Mutating a nanobody against a glyoxalase-like domain protein

The target was a glyoxalase-like domain protein from Alphaproteobacteria.

Target sequence: MLKGAVLYAKSLENLTQFYLQIGGQITDERKGEFSAITNRGSELIILQAPSEIASQIVINDPPAIRSATPLKLILETSSIEDTLHEILKFGGRPVPGAKLWKFRQYLVQDIVDPEGNVVQLWQSE

Starting nanobody, numbered sequentially along the chain: QVKLQQSGGGLVQPGGSLRLSCAASESITLDYLVGWYRQAPGNQRELVATISSDGRALYADSVKGRFTISRDNAKNTVYLQMNNLEPGDTAVYYCNLEILQETGSVDSYWGQGTQVTVSS

The predicted pose of the binder on its target:
């Protein structure tokens, strides 16, 4: 069904580091262009935004949350608690008001990446 | 509009302790994400501690084991207890409340900042 997802980055390096530290593994990369990261079989392609677009992107401090986007990436983790501790190091934070909740056989937690994208952490029960 | 009034900063010697307070003008509901940020001169603001609506606290590695974030919803106040302070902790500290509204918008409220200076 889905091969993976593409995520455009203002800073390829910052987003790549974030996703590696929360359980991703690099499968391919080209400096300044892209990182391919796997998480439990699916692939996330982080692409450096073209320079004219990247120069116009403003990442606030802290990053504004892109809560209106009708799409969330899902990343599997063996421990939401451990992952939550890691995201602060790399510019992430929990989504305000988001609680740990259950969907099917998973515990789910919404988080924000360093550029404000909302992502779901899924932990098998 | 939620207004945040900070207190509790100051000058302290290395190894000392301070407790920062942040009083909200309105009730702090369980849905707020509470954060403490700090900014040293010339640096970007960094998140040092956060406490989520279900009471889970998260800390930056640089402060873990030394700082404790808490909230007292009955007093509409959030706290940062800072122990074993080091010169590298010198910064302006800001409290932050964020809430995701039903409309999908995110509201973010900041305190005025409190200077913490760690110097012998």
């Amino acid at each position: 069904m889905l091969k993976g997802a593409v995520l455009y980055a203002k800073s390829l390096e910052n987003l790549t580091q974030f996703y590696l530290q929360i359980g991703g593994q690099i499968t391919d990369e080209r400096k300044g262009e892209f990182s391919a990261i796997t998480n439990r079989g699916s692939e996330l392609i982080i692409l450096q935004a073209p320079s004219e677009i990247a120069s116009q992107i403003v990442i606030n401090d802290p990053p504004a949350i892109r809560s209106a986007t009708p799409l969330k990436l899902i990343l599997e983790t063996s421990s939401i608690e451990d992952t939550l501790h890691e995201i602060l190091k790399f510019g992430g934070r929990p989504v305000p008001g988001a609680k740990l909740w259950k969907f099917r056989q998973y515990l789910v937690q919404d988080i924000v990446d360093p550029e404000g994208n909302v992502v779901q952490l899924w932990q098998s029960e | 509009q939620v207004k945040l009034q900070q207190s509790g900063g100051g000058l302290v010697q290395p190894g000392g302790s301070l407790r920062l307070s942040c009083a909200a003008s309105e009730s702090i509901t369980l849905d707020y994400l509470v954060g403490w940020y700090r900014q040293a001169p010339g640096n970007q603001r960094e998140l040092v501690a956060t406490i989520s609506s279900d009471g889970r606290a998260l800390y930056a590695d640089s402060v873990k084991g030394r700082f404790t974030i808490s909230r007292d919803n009955a007093k509409n106040t959030v706290y940062l207890q800072m122990n074993n302070l080091e010169p590298g902790d010198t910064a302006v500290y800001y409290c932050n409340l964020e809430i995701l509204q039903e409309t999908g918008s995110v509201d973010s409220y900041w305190g005025q900042g409190t200077q913490v200076t760690v110097s012998s």

Every structure and binding effect described here was computed, not measured.

Mutant 1. Asp54→Leu, in the binder's CDR2, gave a much lower predicted affinity than the starting design. The aspartate had only grazed target Leu100, and with leucine the model found no reliable pose. So slight a contact did not explain the loss, although aspartate may have supported the loop's shape. The starting sequence remained the working design.

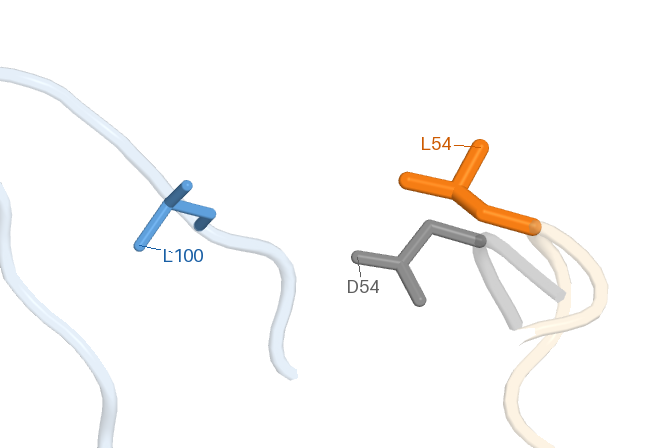
Asp54→Leu near target Leu100, with the mutant laid onto the earlier pose and the old side chain in gray, the new one in orange and target residues in blue. Throughout, dashed lines are the polar contacts of just the one model drawn; the description keeps to bonds found in a majority of the models.

Mutant 2. Ser52→Leu, also in CDR2, was expected to enhance affinity. Serine had made no consistent contact, whereas leucine rested against Pro94 in a target loop. A proline ring offers a nonpolar surface, which the longer, hydrophobic side chain probably helped to bury. This mutant became the working design.

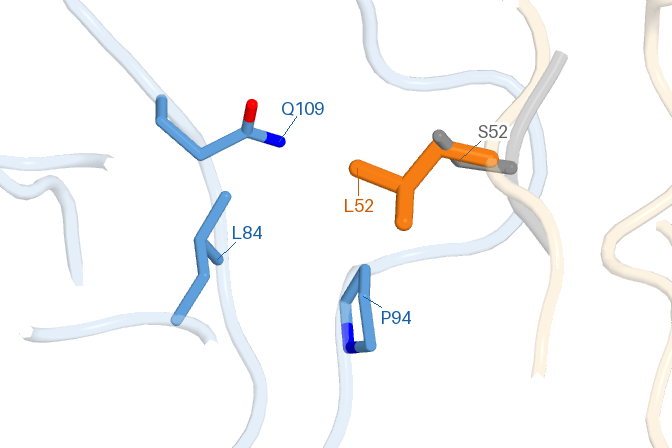
Ser52→Leu with target Leu84, Pro94 and Gln109.

Mutant 3. Ser53→Trp + Val106→Ala, in CDR2 and CDR3, left predicted affinity about the same. Ser53 had touched target Gly97 and hydrogen-bonded to the backbone of target Ala98; tryptophan instead lay against Ala98, Lys99 and Leu100. Alanine kept valine's contact with target Ile65. Elsewhere, binder Leu33 reached target Arg93 and binder Arg45 formed a salt bridge with target Asp61, but binder Arg56 lost its hydrogen bond to target Gln109. Gains and losses may have cancelled, and neither mutation was kept.

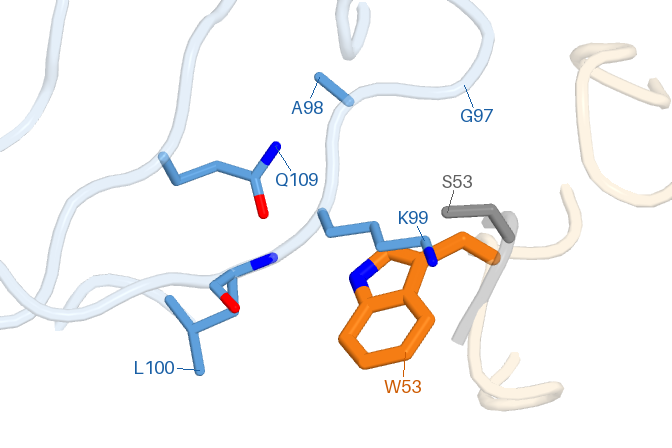
Ser53→Trp with target Gly97, Ala98, Lys99, Leu100 and Gln109.

Mutant 4. With Leu58→Ile in CDR2, the binder was more likely to bind, by the model. Leucine had touched target Leu84, His85 and Pro94. Isoleucine exchanged Pro94 for Leu88, so all its partners lay on one helix, which its earlier branching perhaps fitted better. Binder Leu33, Arg45 and Lys64 also engaged target Arg93, Asp61 and His85, respectively, while binder Ser53 lost its packing and hydrogen bond. Ile58 joined Leu52 in the working design.

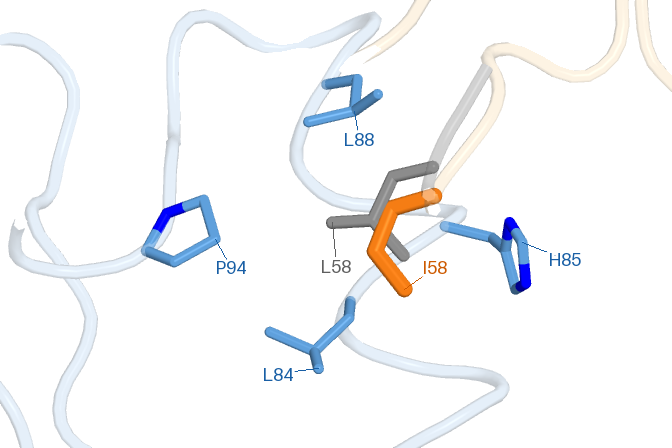
Leu58→Ile with target Leu84, His85, Leu88 and Pro94.

Mutant 5. Asp31→Trp + Gly104→His, in CDR1 and CDR3, was expected to reduce affinity sharply. Asp31 had formed a backbone-to-backbone hydrogen bond with target Gly97, but tryptophan found no lasting partner. The backbone bond from position 104 moved from target Ser67 to Ile65, and the whole pose shifted. Binder Tyr32 and Leu100 met target Pro96 as binder Leu33 left it, and binder Arg45 and Lys64 lost their recent gains. Either substitution could have unsettled the interface, and both were discarded.

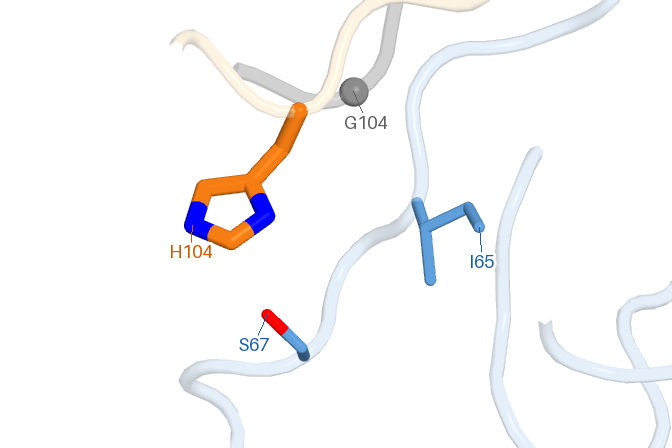
Gly104→His with target Ile65 and Ser67, the old binder laid onto the new pose.

Mutant 6. Ala57→Gly + Leu100→Asp, in CDR2 and CDR3, made little difference to predicted affinity. Position 57 only brushed target His85 with either residue. Binder Leu100 had leaned on target Ser67, and aspartate hydrogen-bonded to it instead, suggesting that this small polar residue accepted either kind of neighbor. The bond from binder Arg56 to target Gln109 disappeared. The working design stayed as it was.

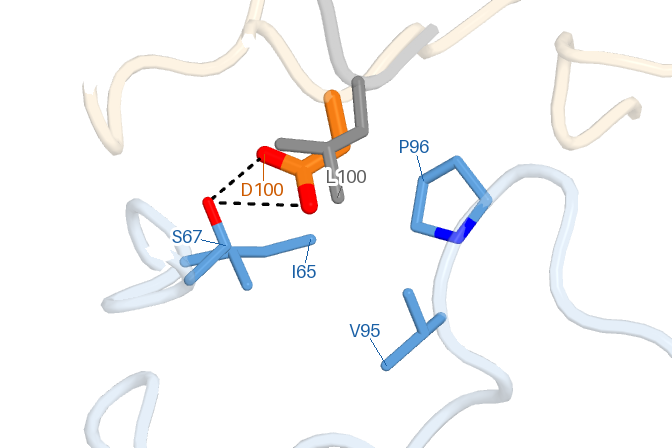
Binder Leu100→Asp with target Ile65, Ser67, Val95 and Pro96.

Mutant 7. After Glu102→Asp in CDR3, predicted affinity was essentially unchanged. Neither residue made a persistent contact with the target. Shortening the side chain while keeping its charge presumably gave the interface little to respond to, and the mutation was set aside.

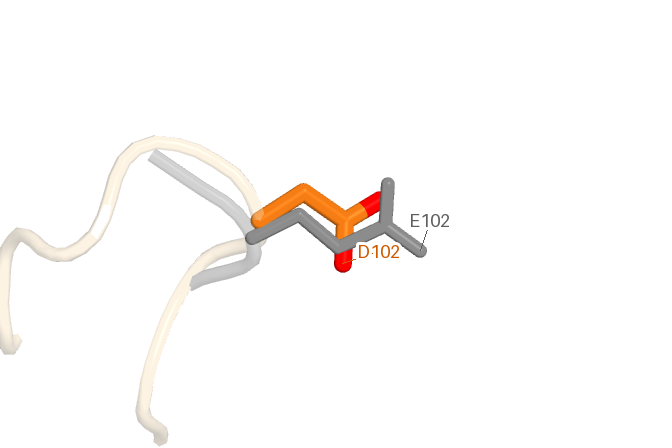
Glu102→Asp, with no target residue close enough to be drawn.

Mutant 8. Tyr59→Asn, in CDR2, left the binder about as likely to bind, by the model. Both residues hydrogen-bonded to target His85 through their backbone, which probably made the aromatic ring dispensable. Binder Ser53 gained packing and a hydrogen bond at target Gly97, and binder Ala60 reached target Leu88, without evident benefit. The working design kept tyrosine.

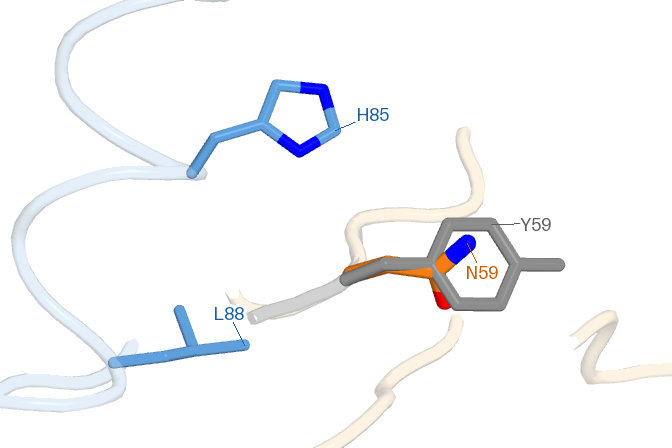
Tyr59→Asn with target His85 and Leu88.

Mutant 9. For Ser53→Phe + Gly104→Met, in CDR2 and CDR3, predicted affinity was far lower. Phenylalanine pressed against target Gly97 and Lys99, which serine had only skimmed. Methionine kept the backbone bond to target Ser67 and added packing there, while binder Leu100 lost that contact. Binder Asp61 came near target Glu86, a potentially repulsive pairing, and binder Arg56 lost its bond to target Gln109. That bond had also vanished in the neutral mutants 3 and 6, and position 53 had tolerated tryptophan, so the cause was unclear. Neither mutation was carried forward.

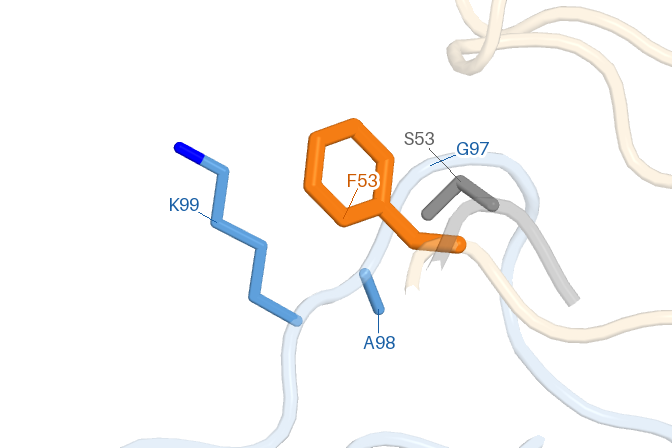
Ser53→Phe with target Gly97, Ala98 and Lys99.

Mutant 10. Leu52→Tyr made the binder much less likely to bind, by the model. Tyrosine kept leucine's contact with target Pro94 and added Leu84. CDR3 also gained contacts with target Ile65 and Pro96, but binder Leu33, Arg45 and Lys64 lost the interactions acquired in mutant 4. The rigid ring may have been too large for a site that suited leucine, disturbing the fit elsewhere. Leu52 stayed.

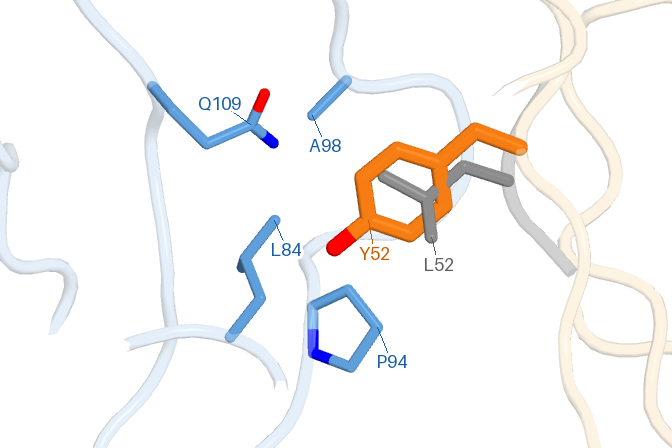
Leu52→Tyr with target Leu84, Pro94, Ala98 and Gln109.

Mutant 11. Leu30→Gly + Glu102→Asp, in CDR1 and CDR3, raised predicted affinity. Neither position held a steady target contact before or after. However, binder Asp31 now packed against target Gly97, and binder Tyr32 formed a backbone-to-backbone hydrogen bond with it, while binder Leu100 left target Ser67. Since Glu102→Asp alone had been neutral, Gly30 was the likelier cause, perhaps because its flexibility let CDR1 settle against the target loop. Both mutations entered the working design.

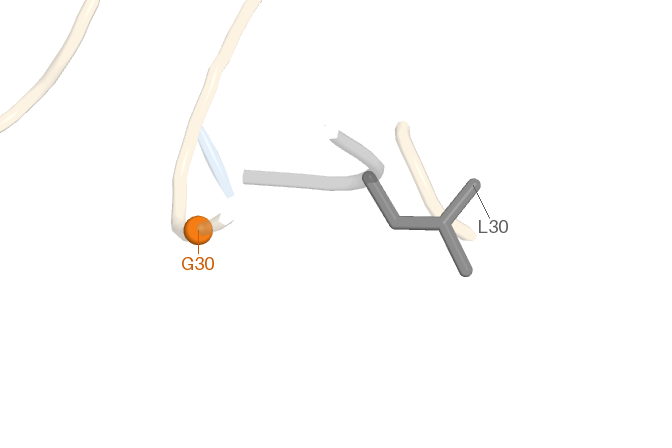
Leu30→Gly, with the old binder laid onto the new pose and no target residue near enough to be drawn.

Mutant 12. Leu52→Ile had no appreciable effect on predicted affinity. Isoleucine covered target Pro94 as leucine had. Taken with the serine and tyrosine results, this suggested that a medium-sized aliphatic side chain mattered more here than its exact branching. The working design retained leucine.

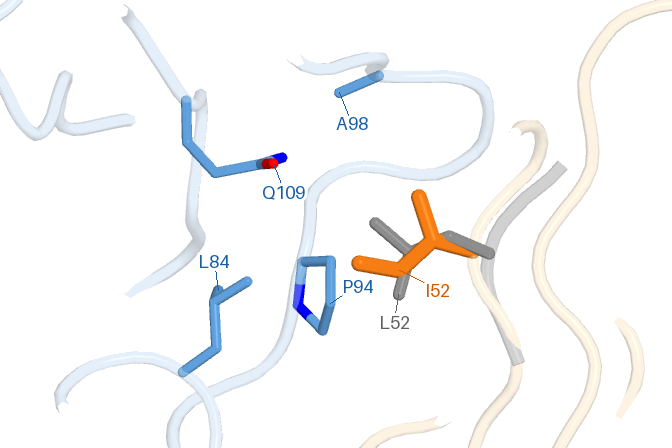
Leu52→Ile with target Leu84, Pro94, Ala98 and Gln109.

Mutant 13. Leu33→Val, in CDR1, was expected to reduce affinity. Leucine had spanned target Arg93, Pro94 and Pro96, whereas the shorter valine reached only Pro96. The backbone bond between binder Tyr32 and target Gly97 was also lost. A new salt bridge from binder Asp31 to target Lys99, and packing of binder Leu100 on target Pro96, apparently did not compensate. Leucine's reach seemed to matter, and it was kept.

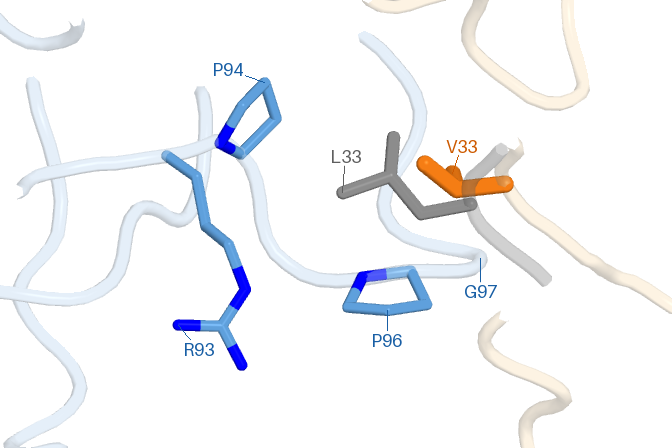
Leu33→Val with target Arg93, Pro94, Pro96 and Gly97.

Mutant 14. With Ser105→Asp in CDR3, predicted affinity held roughly level. Serine had made only glancing contact with target Ser67, and aspartate had no regular partner. The added charge probably faced solvent, and the mutation was not adopted.

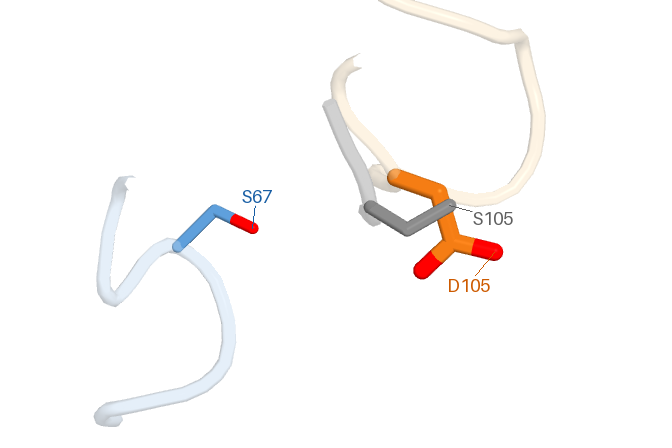
Ser105→Asp with target Ser67.

Mutant 15. Gly104→Lys, in CDR3, was expected neither to enhance nor to reduce affinity. Glycine's backbone bond to target Ser67 gave way to faint contacts with Ser67 and Ala68. Thus neither that bond nor a tiny residue appeared essential, and bulk at position 104 was not enough to explain mutants 5 and 9. Glycine remained in the working design.

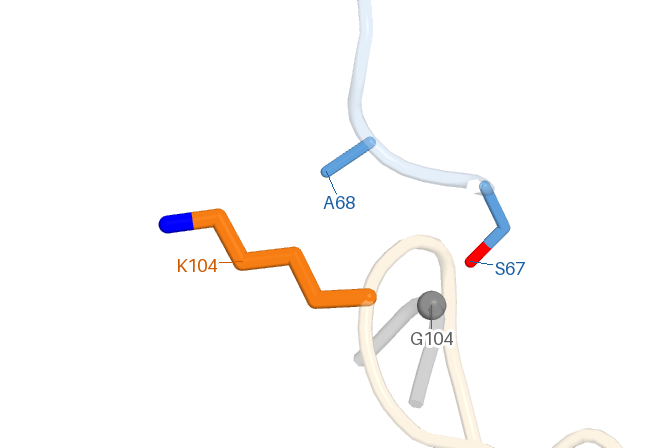
Gly104→Lys with target Ser67 and Ala68.

Mutant 16. Tyr59→Ser, in CDR2, gave about the same predicted affinity. Serine kept the backbone hydrogen bond to target His85 but lost the packing that tyrosine had there. Binder Ala60 and Asp61 met target Leu88 and His85, respectively, and binder Asp61 again approached target Glu86. As with asparagine, the backbone seemed to be what counted at this position. The mutation was not kept.

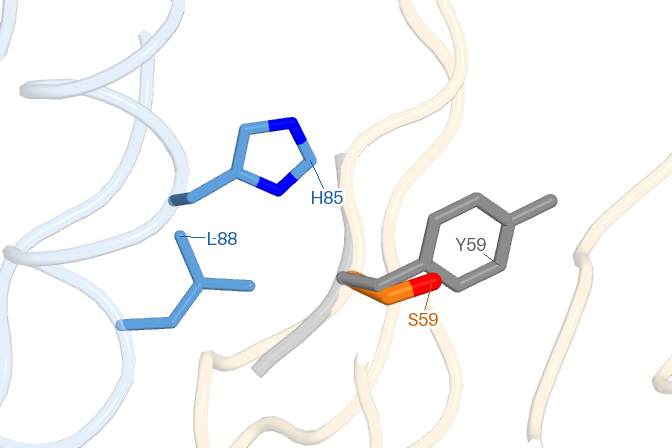
Tyr59→Ser with target His85 and Leu88.

The best design overall was mutant 11, carrying Leu30→Gly + Ser52→Leu + Leu58→Ile + Glu102→Asp. Its predicted affinity was far higher than that of the starting design, and its interface was modelled with confidence.

Final sequence: QVKLQQSGGGLVQPGGSLRLSCAASESITGDYLVGWYRQAPGNQRELVATILSDGRAIYADSVKGRFTISRDNAKNTVYLQMNNLEPGDTAVYYCNLEILQDTGSVDSYWGQGTQVTVSS

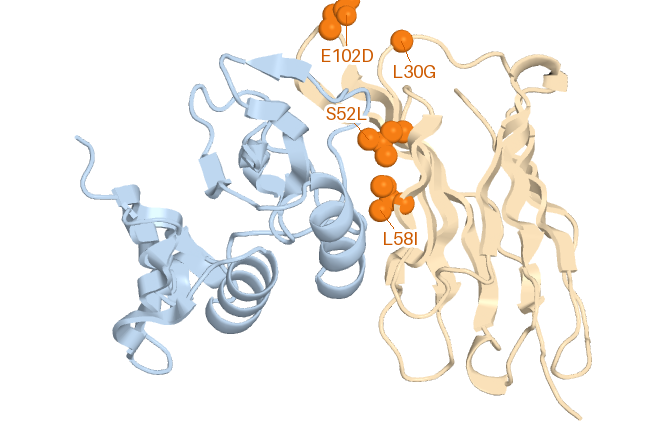
The final complex, with the target in pale blue, the binder in pale orange and the side chains that differ from the start as orange spheres.

The predictions favored medium-sized aliphatic side chains against the target's helix and proline-containing loop. At binder position 58, isoleucine was preferred against Leu84, His85 and Leu88. Position 52 took leucine or isoleucine over Pro94, and position 33 did better with leucine's reach across Arg93, Pro94 and Pro96. Glycine at position 30 appeared to help the CDR1 backbone meet target Gly97.

Around this core, binder Arg45 and Glu98 formed salt bridges with target Asp61 and Arg93, while binder Leu47 and Trp110 covered target Leu88 and Pro62. These binder residues were never varied, so their importance was untested. Binder positions 59, 102, 104 and 105 each tolerated a single substitution without predicted gain.

The predictions argued against tyrosine at binder position 52, valine at 33 and leucine in place of Asp54. They also disfavored the pairs Asp31→Trp + Gly104→His and Ser53→Phe + Gly104→Met, although no individual mutation could be blamed in either. Overall, they favored a close aliphatic fit at the core over extra contacts from larger side chains.